# Designing a minibinder against a Bacteroidales DUF2442 domain-containing protein

Target sequence: MALFLYITKTDYLGGLSVKLTFNDGVERTLDFSSFFKKNSHPQYNKYAAPALFKKFKIEGSNIVLGKNWDLMFPVEQLHTGVLL

Starting binder: DAKKFFVQILERYLGDDDDLSEELEELVDSSDKLSKPEKKRAINKFMKRVYEFLEEEEENPEAVEFKFSNISQLLSALVLGNDNAAAFFLLLQ

Predicted starting complex, target first:
Amino acid sequence: MALFLYITKTDYLGGLSVKLTFNDGVERTLDFSSFFKKNSHPQYNKYAAPALFKKFKIEGSNIVLGKNWDLMFPVEQLHTGVLL
Amino acid sequence: DAKKFFVQILERYLGDDDDLSEELEELVDSSDKLSKPEKKRAINKFMKRVYEFLEEEEENPEAVEFKFSNISQLLSALVLGNDNAAAFFLLLQ
């Protein structure tokens, strides 16, 4: 099997929710609202607005918001569903 | 101590890049003075630099992703996660 985790499918569900499928067959439905409630900061609070959040990018199986990586969630966090 | 040992492991992933190693050491040394969101921001900025470095140094895209994930997990454990940090570091050996 693969030596590392990577995303095979990404589905934006609206709001702050994304469904991810990984190479090991795991599926995660992630609601990022909990992260923003617990981790308020001027440099990324704006991404709690769905209009900006939906513009997320997948970079090497990481979720990235902002061209300068204002906010980044690595694949291991996405896979466990524990967003740090 | 275990913290210095894992910093040395991280530096091996960064090769001989003195700038990245210095940034890593500064991030780890200053982390106690940062709030959780500030730690997250500092990690994000550093990991962007790591990704750029790995893309230039590694010919194999799988090697880029593998090293990136290992660095990310170790750094997050060192800076953000305190409750299982030592056990996590040992499992990565």

The structures and binding outcomes here are all in silico predictions, not measurements.

## Helix 3 and the target's W69 region

In round 1 we change the binder's K to E at position 36 and Y to V at position 51. K36 grazes target N39, while Y51 rests against target G60 and W69. Predicted affinity falls sharply, and no reliable pose emerges. Valine may be too short to replace the ring, though the charge reversal could also matter.

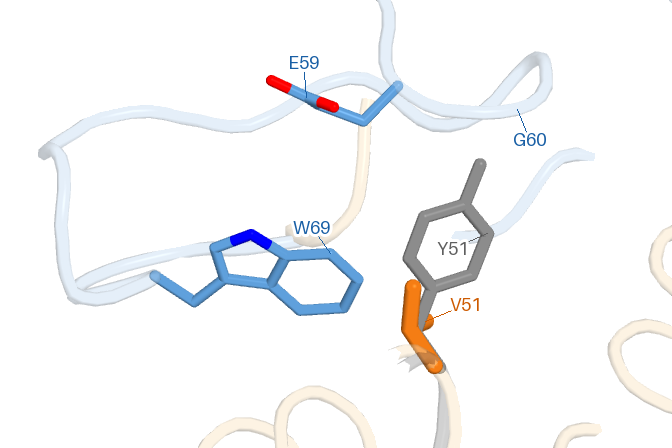
Y to V at position 51, overlaid on the earlier pose near target E59, G60 and W69, with the old side chain gray, the new one orange and target residues blue. Dashes in these pictures mark polar contacts in a single prediction; a bond that most other predictions lack is treated as absent in the text.

We return to the starting design for round 2: K to N at position 45 and M to I at position 47. K45 hydrogen-bonds to the backbone of target N68, and M47 lies against target M72. The pair is computed to be highly unfavorable, leaving the pose uncertain. Asparagine may lack the reach, and branched isoleucine may fit less easily than flexible methionine.

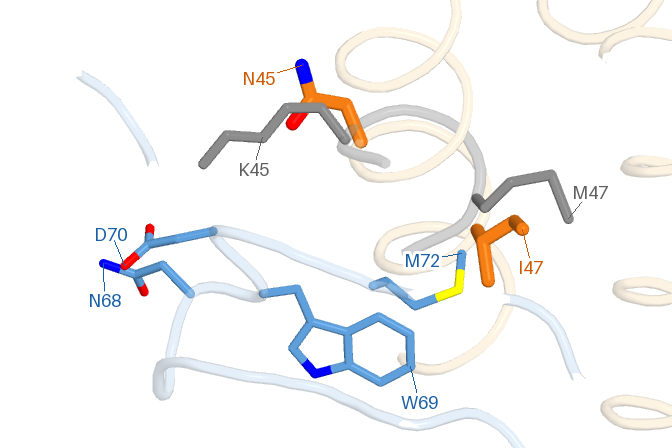
K to N at position 45 and M to I at position 47, with target N68, W69, D70 and M72.

Round 3 brings N to W at position 44 and K to L at position 48. N44 hydrogen-bonds to the target's D70 backbone and touches its L71 and M72, while K48 leans on target N68 and W69. This variant is predicted to bind much worse and cannot be placed with confidence. Tryptophan may crowd a close contact, and leucine gives up lysine's length and charge.

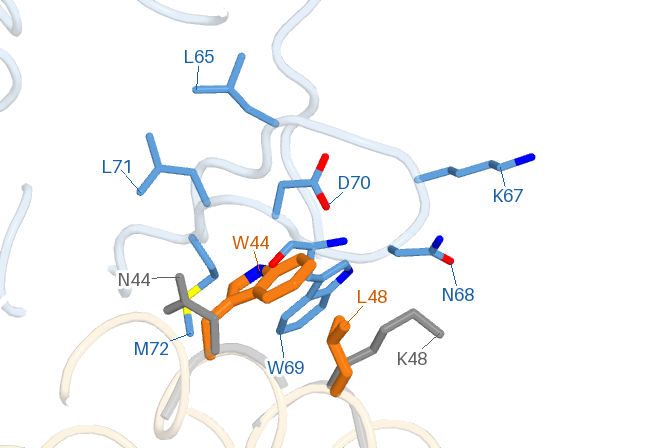
N to W at position 44 and K to L at position 48, overlaid on the earlier pose near target N68, W69, D70 and M72.

Round 4 tries K to P at position 45 and M to Q at position 47, the residues contacting target N68 and M72. Predicted affinity decreases steeply, with no dependable pose. Proline probably disrupts helix 3, and glutamine puts a polar group at a nonpolar contact.

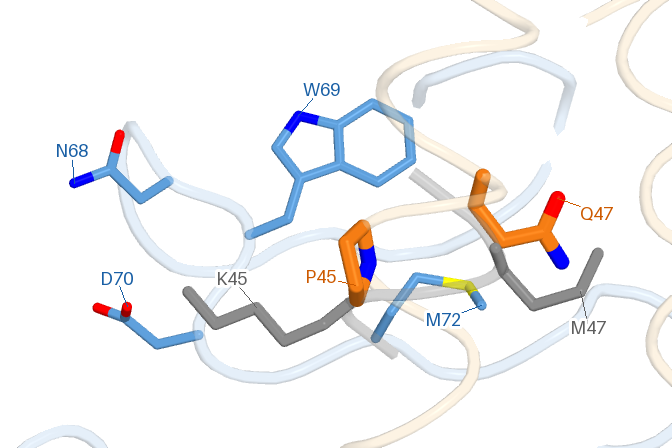
K to P at position 45 and M to Q at position 47, with target N68, W69, D70 and M72.

## Helix 4 alongside helix 3

Round 5 combines M to P at position 47, opposite target M72, with F to Y at position 68, whose ring meets target N62 and W69. The result is computed to be strongly unfavorable, and the pose is unresolved. A helix-breaking proline could explain this alone, so we learn little about tyrosine.

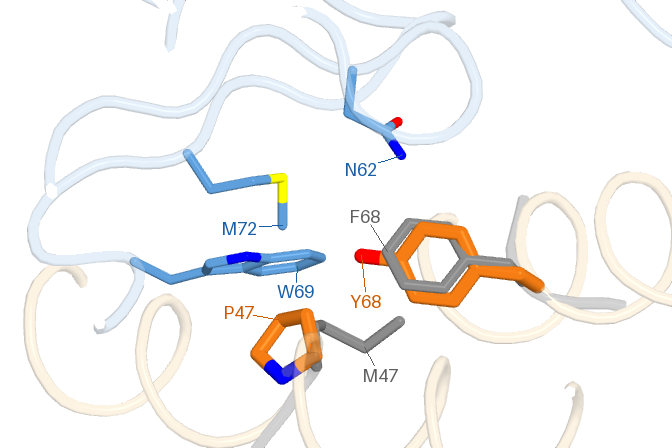
M to P at position 47 and F to Y at position 68, overlaid on the earlier pose near target N62, W69 and M72.

For round 6, the mutations are Q to E at position 73 and L to V at position 80. Q73 lies against target E76 and hydrogen-bonds to it through its own backbone, while L80 just brushes target L84. Predicted affinity decreases, and the placement is uncertain. Repulsion between the new glutamate and target E76 is a plausible cause.

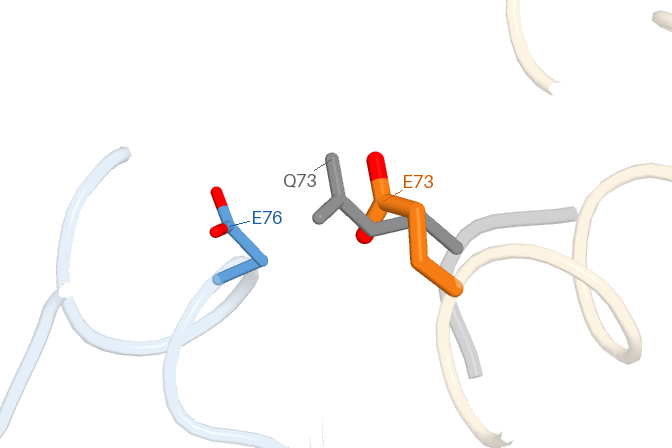
Q to E at position 73, with target E76.

Round 7 takes K to E at position 48, beside target N68 and W69, and L to K at position 80, at the edge of target L84. The design is predicted to bind far worse, with no trustworthy pose. Both replacements of K48 so far remove a long, positive side chain, which may matter near target D70.

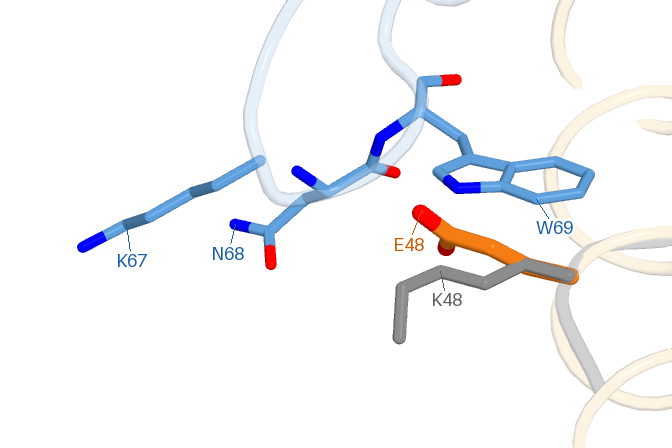
K to E at position 48, overlaid on the earlier pose near target K67, N68 and W69.

In round 8 we make N to T at position 44 and F to W at position 66. N44 contacts target D70, L71 and M72, and F66 sits against target F4. Predicted affinity falls. In a shifted pose, T44 touches target W69 and M72 without the hydrogen bond to D70, and W66 has no stable contact. Binder Y51 trades target G60 for E59, and binder S72 loses its bond to target E76. The contacts gained apparently do not offset those lost.

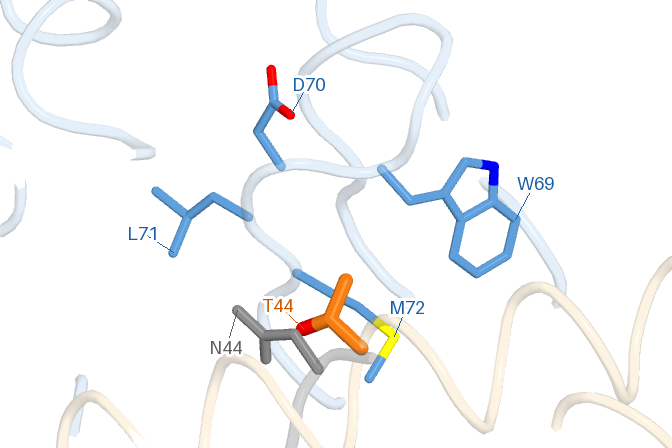
N to T at position 44, with target W69, D70, L71 and M72.

Round 9 pairs K to R at position 45, which bonds to the target's N68 backbone, with F to K at position 68, which meets target N62 and W69. There is a large fall in predicted affinity and no convincing pose. Arginine keeps the charge, so losing the aromatic ring is the likelier cause, though neither is tested alone.

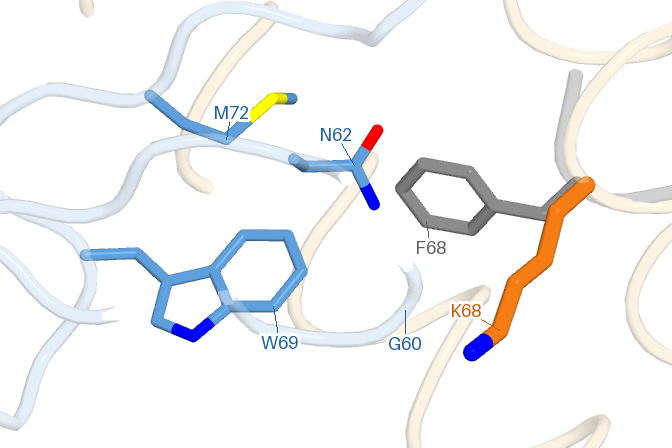
F to K at position 68, overlaid on the earlier pose near target G60, N62, W69 and M72.

Round 10 makes K to T at position 40 and E to D at position 65. K40 hydrogen-bonds to the backbones of target M72 and L84, and E65 touches target F4 and G60. Together they are computed to be very unfavorable, and the pose is undetermined. Threonine probably cannot reach those backbone groups, and aspartate keeps the negative charge on a shorter arm.

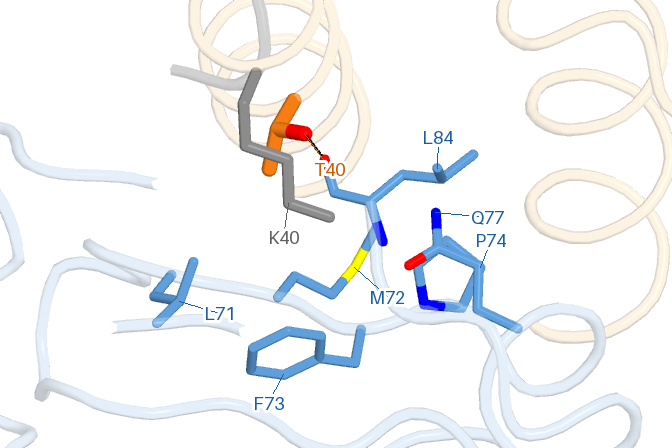
K to T at position 40, with target M72, F73, P74 and L84.

## The target's F4, H41 and G60 patches

Round 11 introduces E to Y at position 62 and F to T at position 68. E62 contacts target F4, and F68 contacts target N62 and W69. This design is predicted to bind much worse, without a settled pose. Threonine likely leaves a gap where the ring lay.

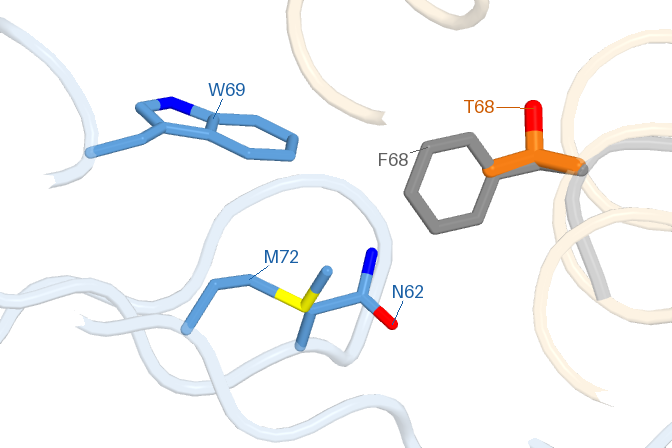
F to T at position 68, overlaid on the earlier pose near target N62, W69 and M72.

In round 12 come R to E at position 41 and K to M at position 45. R41 lies along target H41 and Q43, while K45 bonds to the target's N68 backbone. Predicted affinity decreases greatly, and no pose is reliable. Methionine cannot donate that hydrogen bond, but reversing the charge at position 41 may be just as costly.

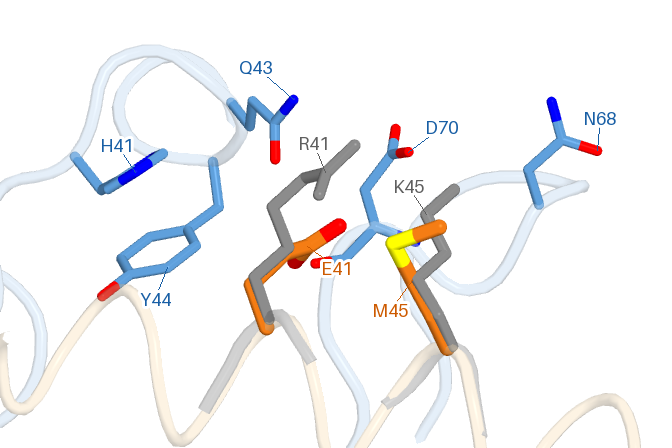
R to E at position 41 and K to M at position 45, overlaid on the earlier pose near target H41, Q43 and N68.

Round 13 tests E to T at position 38, which skims target H41, and F to L at position 66, which touches target F4. Predicted affinity falls a long way, leaving the pose in doubt. Since tryptophan also fared poorly at position 66, phenylalanine's particular shape may matter, though the contacts do not settle this.

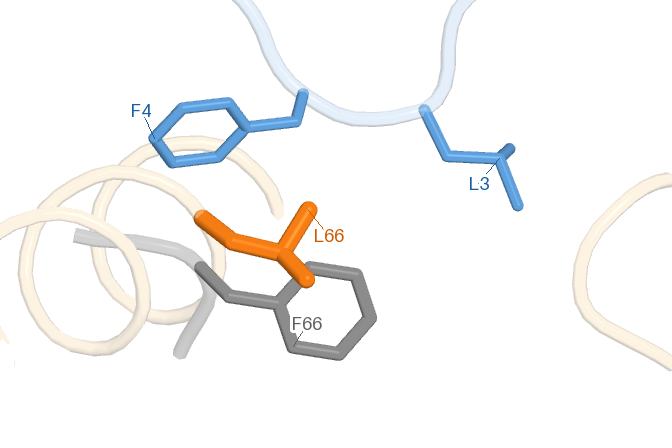
F to L at position 66, with target L3 and F4.

Round 14, still from the starting design, makes Y to F at position 51 and E to Q at position 65. Y51 touches target G60 and W69, and E65 touches target F4 and G60. Predicted affinity increases, and this becomes the current lead. F51 keeps both contacts and adds target E59, while Q65 retains G60. Unlike valine, phenylalanine preserves the ring. Unlike aspartate, glutamine removes a negative charge near target E59. Either could account for the gain.

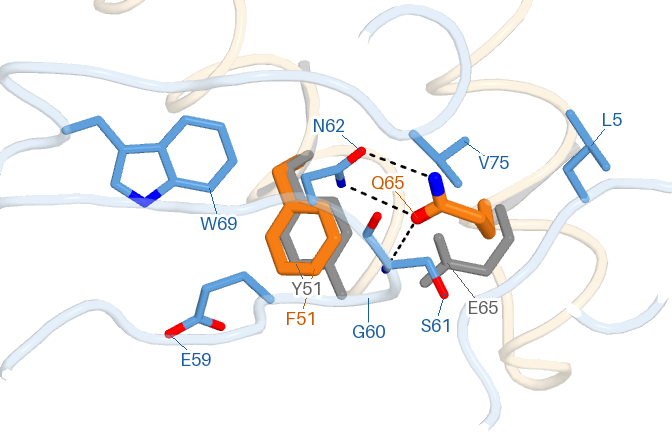
Y to F at position 51 and E to Q at position 65, with target E59, G60 and W69.

## Around the target's E76 and Q77

Round 15 gives the current lead N to I at position 70 and S to T at position 76. Neither original residue holds a stable contact with the target. The variant is predicted to bind better, so both mutations carry forward. I70 still makes no lasting contact, and T76 only grazes target Q77 and L84. These contacts do not explain the improvement.

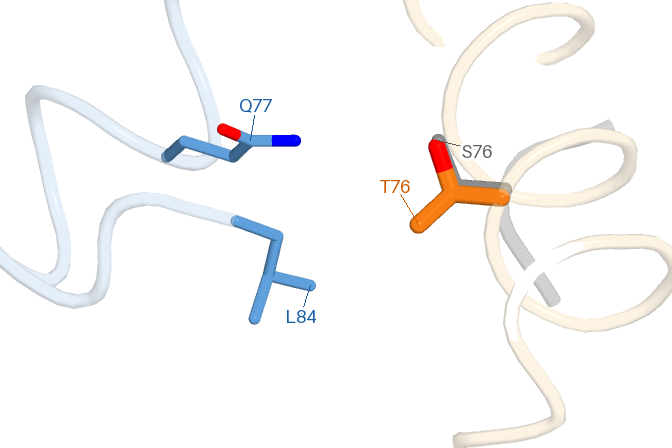
S to T at position 76, with target Q77 and L84.

Round 16 adds S to I at position 69 and F to K at position 88. In the current lead, S69 hydrogen-bonds to target E76, and F88, on helix 5, has no persistent target contact. Predicted affinity rises, and we keep both. The pose shifts, setting I69 against target Y6 and G60. K88 lies along target L3 and F4, hydrogen-bonds to the L3 backbone and forms a salt bridge with target E76. Binder R41 gains a hydrogen bond to target H41, while binder N44 loses its bond to target D70. The new nonpolar packing and charge pairing plausibly outweigh the losses, though we cannot separate their effects.

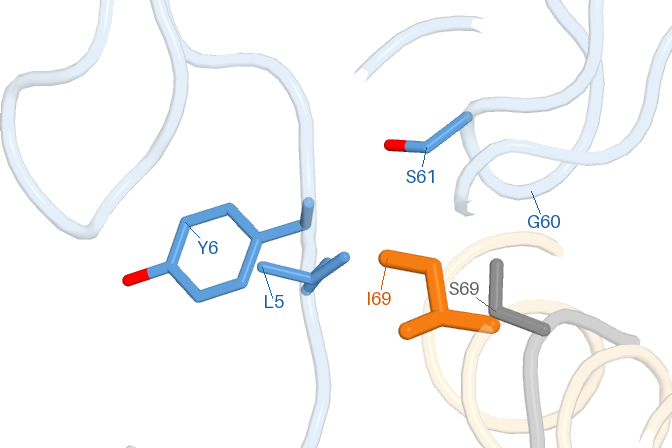
S to I at position 69, with the old binder overlaid on the new pose near target L5, Y6, G60 and S61.

## What this target wants

The round 16 design is the best overall. It has a confidently modelled interface and is predicted to bind far better than the start.

Final binder: DAKKFFVQILERYLGDDDDLSEELEELVDSSDKLSKPEKKRAINKFMKRVFEFLEEEEENPEAVQFKFIIISQLLTALVLGNDNAAAKFLLLQ

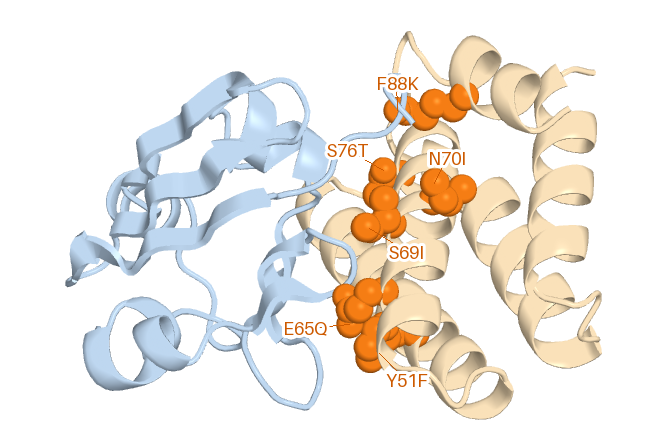
The whole final complex, with the target pale blue, the binder pale orange and side chains that differ from the start as orange spheres.

The predictions favor nonpolar cover for target W69 and M72, supplied by binder M47, F51 and F68, with K48 alongside. They also favor long, positive side chains at binder positions 40, 41 and 88. K40 reaches the backbones of target M72 and L84, R41 meets target H41, and K88 pairs with target E76.

In the final pose, binder I69 covers target Y6, while binder I70, L74, A87 and L91 form a nonpolar surface for target L3 and F4. Neutral polar groups supply hydrogen bonds: binder Q65 to target E59 and G60, Q73 to the target's L5 backbone, S72 to target N62, and N82 to target E76.

The predictions argue against prolines in helix 3, small or charged replacements for the rings at binder positions 51 and 68, and acidic residues facing target E59 or E76. They also favor leaving binder N44, K45 and F66 as they are. Because every round changes two residues, each of these preferences remains an inference.